User: The target is ribonuclease P/MRP protein subunit POP5 from Encephalitozoon.

Target sequence: MVRIKARYIVVKLRFEGNGSMPGREMLGSVIRSRVCTDYGIHVLSMVGSLVVVEYLPHNQVAVVRCDAPACKYVLFTIATIGEVSDLKCSMSVLWVSGILKRAMRRILRYVEKERVRK

Starting minibinder: QHFIYFDSEEEREEVREALYESEVSKEMERVFNESDDDDEMNEVVDKMLNLESELAPEVTALLQ

Computed backbone of the complex, before any changes:
């Protein structure tokens, strides 16, 4: 059996107004559910491992891990998502990596740039 | 960064379907299943985002 590669998707989140950010588990659940709604039953087995592995709600960034075969579908869903839990939102894909450390480096670089711009 | 806002679910579905049926979608399938190179992956992500910007009615771009 071939080992399935992981993909780590760094996303920036933008929600309508200054309402409450969803929790990490809710964010992951909504993304997984939307992928299944968007692409149907044949994708369901691919997205079982989808999880938000890092989430900084104050900075509005997250890292989503999925299996490589699911990555295309997850990216299409993230790029076109319009709401999470009745909050109008949009997501922007910042980076994709095969290695968590590199995805984390991207988040930290983003957070440092936002801090300096203050 | 590109933030896309849709006026309706129908509009969102049209853009999503167009992305899925595109030649970029085929390239994404190959790259994400086969590549170990972050630069190759992000090149195809950029192609996807550019295509979405062409298809979408409203885009807010952020310089980052």

Advisor: All structures and binding effects here are computed estimates, still to be confirmed by experiment.

User: Does the design with Y20L and L49H retain, exceed or fall short of the starting binding?

Advisor: It is predicted to retain it. Binder L20 keeps the tyrosine's contacts with target Y39 and Y73 but loses F76. Where binder L49 only grazes target V93, histidine packs against it and hydrogen-bonds to its backbone. The start remains the running best.

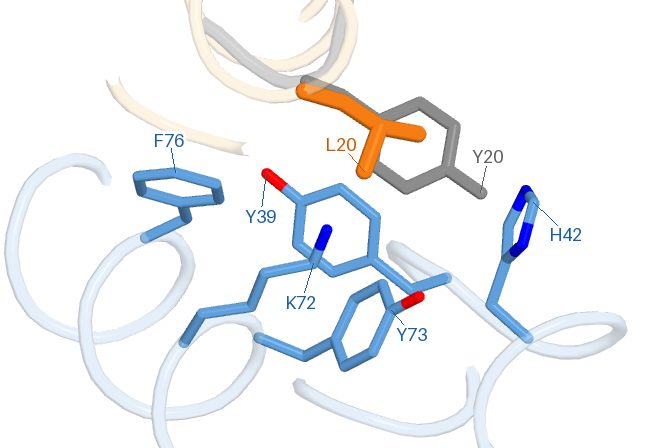
Y20L beside target Y39, Y73 and F76, with the old side chain gray, the new one orange and target residues blue. Each close-up shows one of several predicted models, with close polar atoms joined by dashes; the text follows the consensus of the predictions, so the two can differ.

User: Summarise what Y5F with E29D means for binding.

Advisor: Predicted binding is unaltered, so neither is kept. Binder F5 extends beyond target S90 to R14, E16, K88 and C89, without evident benefit. The shorter binder D29 preserves the salt bridge to target K72.

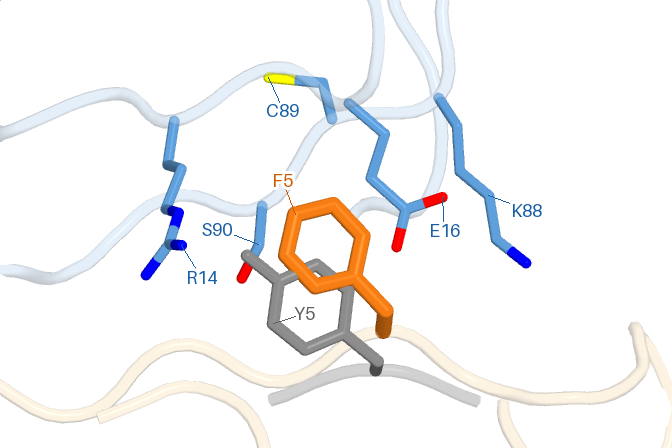
Y5F beside target R14, E16, K88, C89 and S90.

User: Do F32W and M41F improve complementarity at the interface?

Advisor: No, modelled binding worsens greatly. In binder helix 2, W32 still meets target C71, L75 and V96 but loses the backbone hydrogen bond to R7. Binder F41 adds target V96 to its R7 and S97 contacts. Two larger side chains may crowd the same patch.

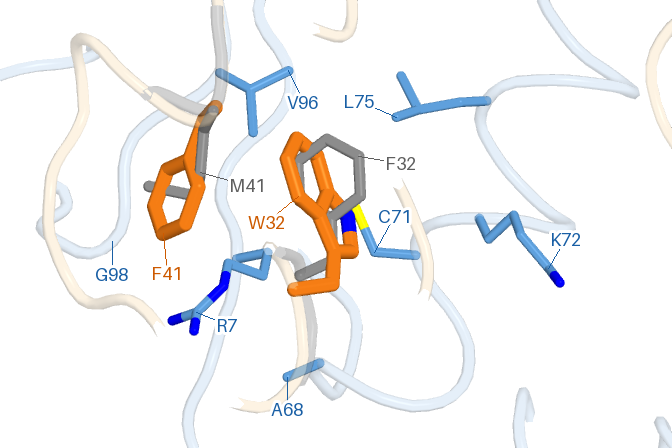
F32W and M41F near target R7, C71, L75 and V96.

User: Judge L63P with Q64T: does binding drop?

Advisor: No, it is expected to hold steady, and the running best stands. Both sit at the binder's C-terminus, which at most brushes the target before or after.

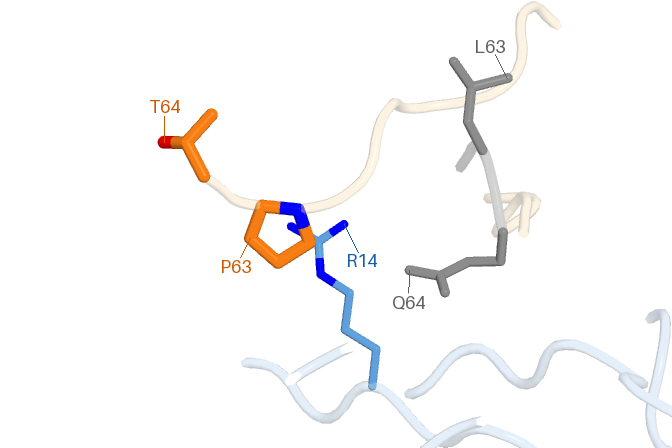
L63P and Q64T with target R14, the old binder overlaid on the new pose.

User: Can you tell me whether Y5I and F32R damage the interface?

Advisor: Yes, predicted binding suffers. Binder R32 leaves target C71, L75 and V96 for A68 and P69, and the backbone bond to R7 goes. A charged group probably suits that hydrophobic patch poorly, though binder I5 also loses its contact with target S90.

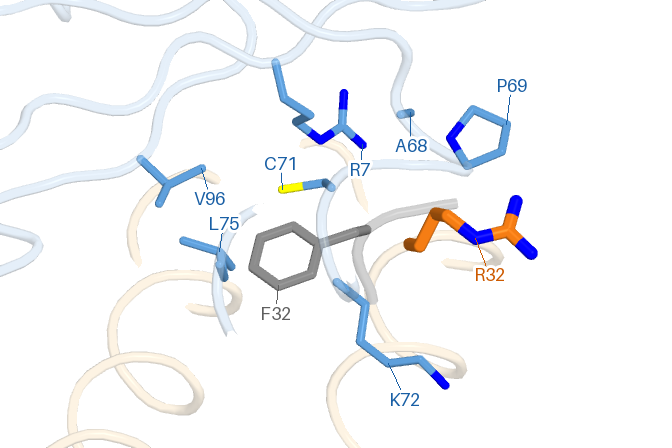
F32R among target A68, P69, C71, L75 and V96.

User: Describe how the design with F6Y and F32M binds compared with the running best.

Advisor: It is predicted to bind more tightly and becomes the running best. Binder Y6 stays against target T80 and adds a backbone hydrogen bond to K88. Binder M32 keeps the ring's contacts with target R7, C71, L75 and V96. Flexible methionine may fit there more comfortably, but neither replacement can be credited alone.

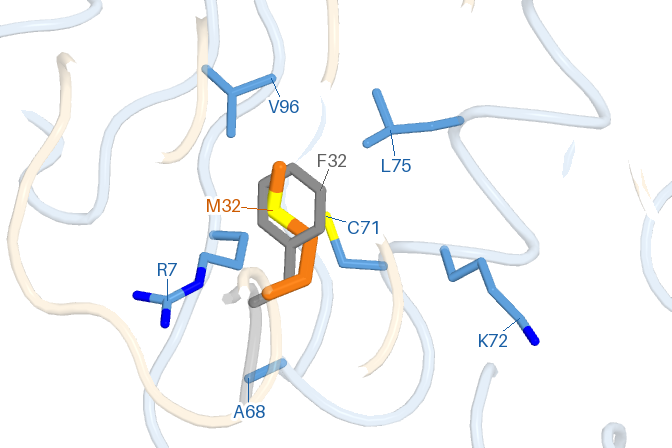
F32M among target R7, C71, L75 and V96.

User: Does adding R12K and S25N retain, exceed or fall short of that binding?

Advisor: It falls far short in the predictions. In binder helix 1, lysine loses arginine's salt bridge to target D38 and its packing against T80, while staying near positively charged R34. Binder N25 keeps serine's contacts with target K72 and F76, so R12K seems the likelier cause.

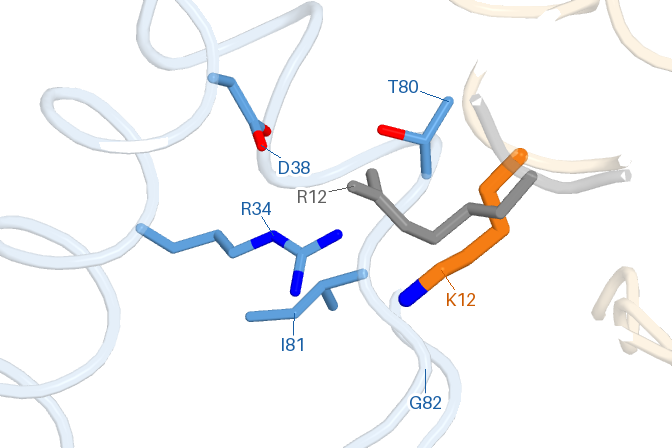
R12K near target R34, D38 and T80.

User: What is the binding consequence of R16N with D38N?

Advisor: Computed binding is unaltered, and neither is carried forward. Binder N16 trades a hydrogen bond to the backbone of target D38 for bonds to Y39 and T80. The binder's own residue 38 loses its salt bridge to target R102 but still hydrogen-bonds to S97 and G98, suggesting its charge is dispensable.

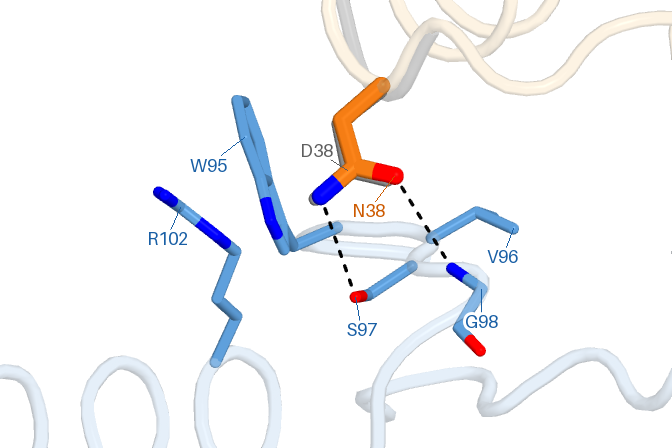
Binder D38N beside target S97, G98 and R102.

User: Do R16K and E52L make the interface more complementary?

Advisor: No, predicted binding is unchanged, as is the running best. Binder K16 keeps arginine's contacts with target D38 and Y39 and forms a salt bridge to that aspartate. Binder L52 rests against target A79, just as glutamate does.

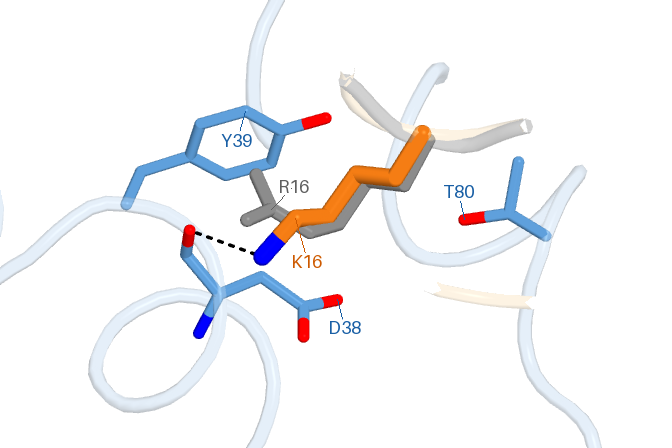
R16K beside target D38, Y39 and T80.

User: Does binding drop with R16F and N42S?

Advisor: Yes, it is predicted to drop. Binder F16 reaches target F76 but gives up the hydrogen bond to target D38. Binder S42, perhaps too short, loses asparagine's bond to the target V96 backbone and most of its contact with W95. Either loss could matter.

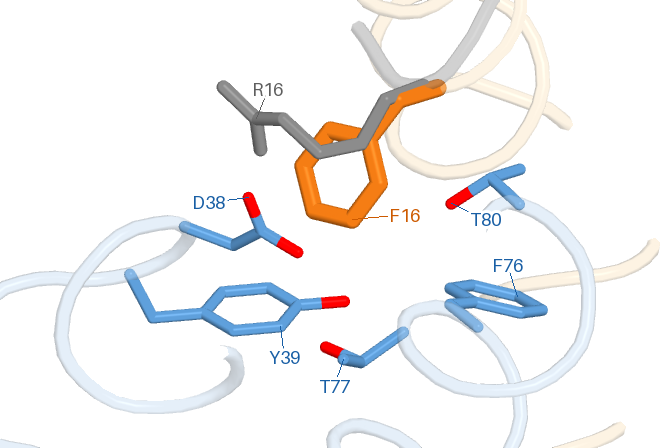
R16F near target D38, Y39 and F76.

User: Would R16Q with D38W damage the interface?

Advisor: Yes, binding is expected to suffer. Binder Q16 still hydrogen-bonds to target D38 and adds a bond to T80. Binder W38 lies against target W95, S97, R102 and R106, but without aspartate's hydrogen bonds and salt bridge. Bulk may be a poor substitute for those polar contacts.

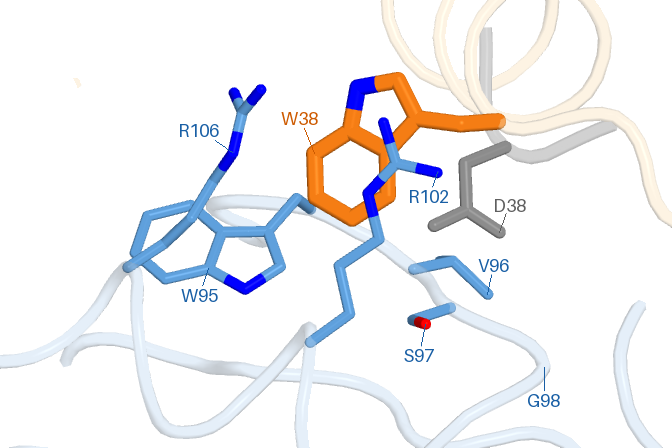
Binder D38W among target W95, S97, R102 and R106.

User: How does the design with R12Y and M28K compare with the running best?

Advisor: It is predicted to bind far more weakly. No reliable bound arrangement emerges, so its contacts are unknown. Plausibly, tyrosine forfeits the salt bridge to target D38, while lysine brings a positive charge to where methionine nestles against target K72, L75 and F76.

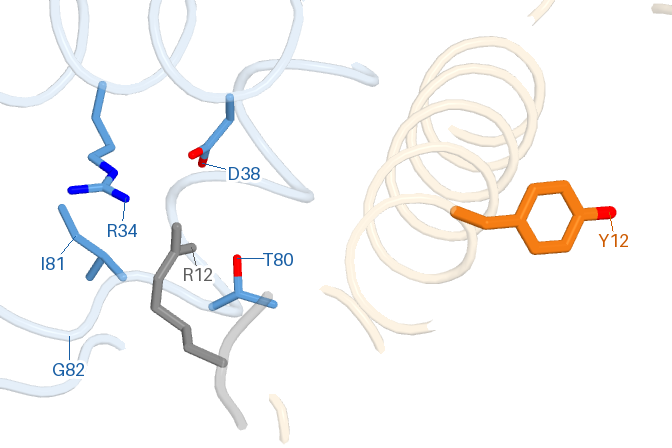
R12Y overlaid on the earlier design's pose, near target R34, D38 and T80.

User: Does Y6S with L49P match, exceed or fall short of the running best?

Advisor: Its modelled binding falls far short, and its placement on the target is uncertain. Serine removes the ring that meets target T80. Binder L49 has little target contact to lose, but proline there may disrupt helix 3.

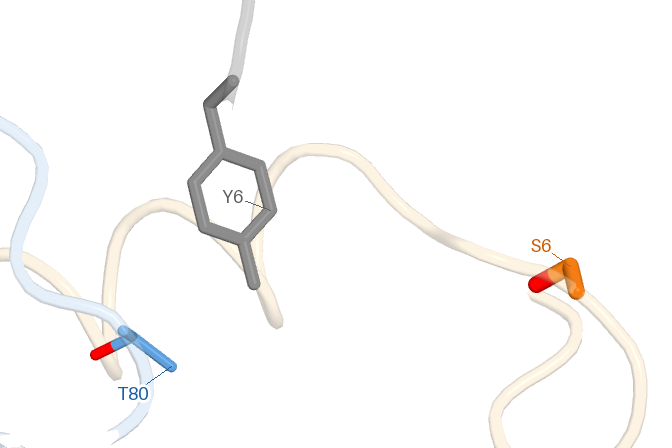
Y6S overlaid on the earlier design's pose, beside target T80.

User: Summarise the effect of L19M with Y20E.

Advisor: Predicted binding is unaltered, so neither is adopted. Binder M19 settles against target F76, which leucine only skims. Binder E20 loses target Y73 but gains F76 packing, a hydrogen bond to Y39 and a salt bridge to K72. Binder E29 loses its own bridge to that lysine, possibly cancelling the gain.

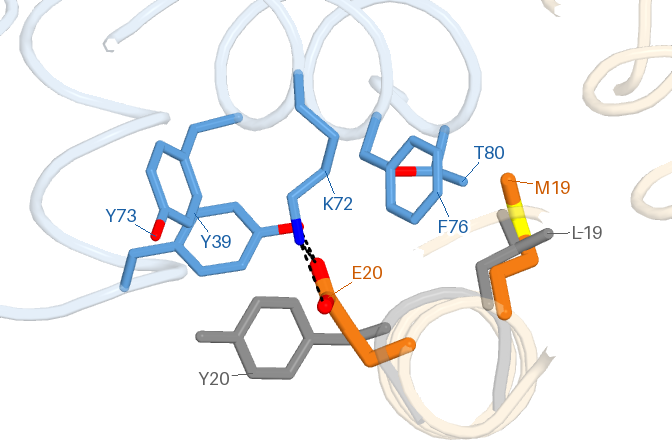
Y20E and L19M near target Y39, K72, Y73 and F76.

User: Do F3Y and R12E improve the fit?

Advisor: No, computed binding worsens sharply. Binder Y3 keeps target K12, R14 and S92 but loses L13, S90 and M91. Binder E12 pairs with target R34, which binder E9 no longer does, and now faces a like charge at target D38. Both replacements may contribute.

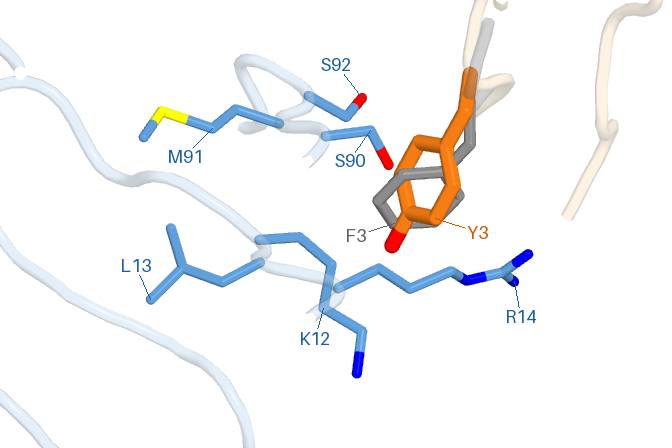
F3Y beside target K12, L13, R14, S90, M91 and S92.

User: Judge E34G with E58L: does binding drop?

Advisor: No, predicted binding climbs, and both join the running best. Binder G34 keeps the backbone hydrogen bond to target K5, and binder position 58 has no lasting target contact either way. The contacts do not explain this gain.

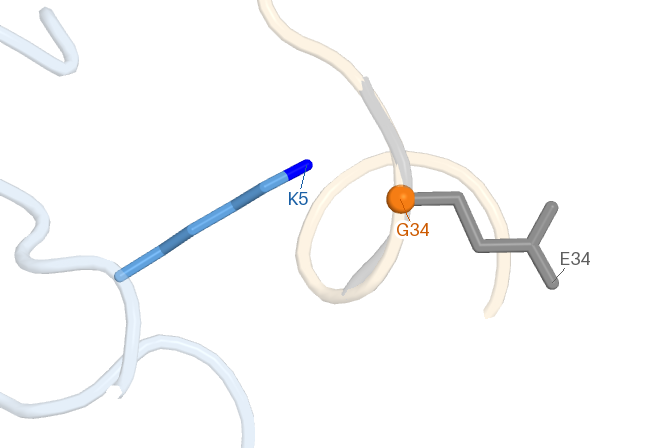
E34G beside target K5.

User: Can you tell whether I4T and N42W harm the interface?

Advisor: Yes, modelled binding suffers. Binder W42 spreads over target V93, L94 and W95 but loses the hydrogen bond to V96. Binder positions 4 and 2 also lose their backbone bonds to target S90 and S92, suggesting a looser hold on that strand.

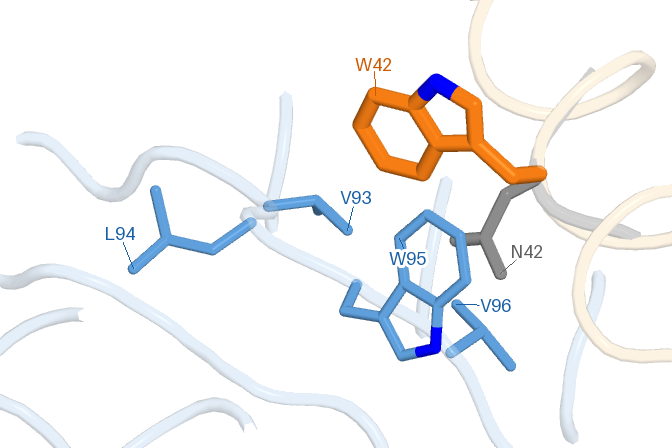
N42W beside target V93, L94, W95 and V96.

User: Describe how Y20I with S25K binds relative to the running best.

Advisor: It is expected to bind much more weakly, with no dependable pose to inspect. Binder S25 hydrogen-bonds to target K72, so lysine there could bring repulsion and crowding. Isoleucine removes the ring lying against target Y39 and Y73, but binder position 20 tolerates leucine and glutamate, making S25K more suspect.

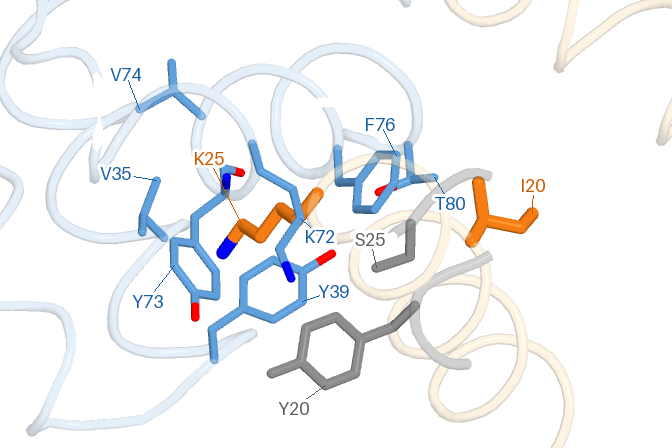
Y20I and S25K overlaid on the earlier design's pose, near target Y39, K72, Y73 and F76.

User: Does I4K with R12V retain, exceed or fall short of the running best's binding?

Advisor: It is predicted to fall short. Binder K4 keeps the backbone bond to target S90. Binder V12 loses the salt bridge to target D38 and scarcely reaches T80, and binder R16 loses its hydrogen bond to the same aspartate. Losing R12 again seems costly.

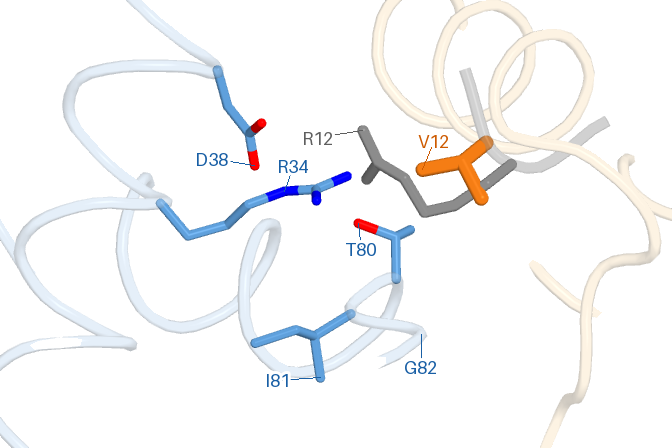
R12V near target R34, D38 and T80.

User: Which design comes out best overall?

Advisor: The one carrying F6Y, F32M, E34G and E58L. It is predicted to bind far better than the start, with a confidently modelled interface.

Final sequence: QHFIYYDSEEEREEVREALYESEVSKEMERVMNGSDDDDEMNEVVDKMLNLESELAPLVTALLQ

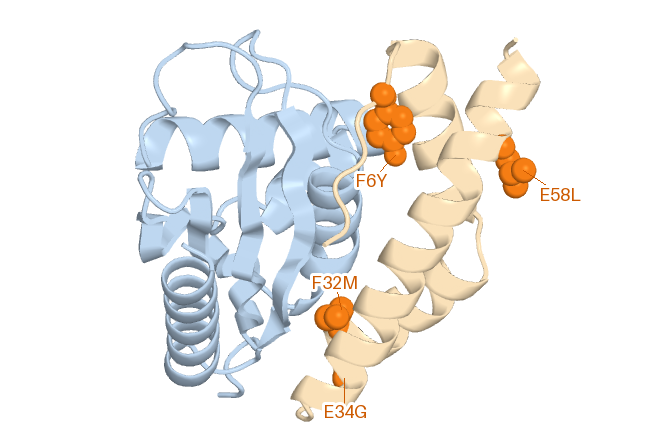
The whole final complex, with the target pale blue, the binder pale orange and side chains that differ from the start as orange spheres.

User: What does this target want from a binder?

Advisor: The replacements all come in pairs, so lessons about single positions are inferences. The predictions favor a hydrophobic centre of moderate bulk, with binder M28, M32 and M48 covering target C71, L75, F76 and V96. Beside it, they favor a small polar residue at binder position 25, facing target K72.

Around that centre, they favor arginine at binder position 12, reaching target D38 and T80. In binder helix 3, aspartate or asparagine at 38 and asparagine at 42 supply hydrogen bonds along target V96 to G98. The binder's N-terminal loop contributes backbone bonds to target S90 and S92, with phenylalanine at binder position 3 and an aromatic ring at 6 providing packing. Binder positions 16, 20 and 52 and the C-terminus appear more forgiving.

The predictions argue against replacing binder R12, even with lysine, and against positive charges at binder positions 25, 28 or 32. They also disfavor enlarging 32 and 41 together, putting proline in the middle of helix 3, and trading the hydrogen bonds at 38 or 42 for bulk.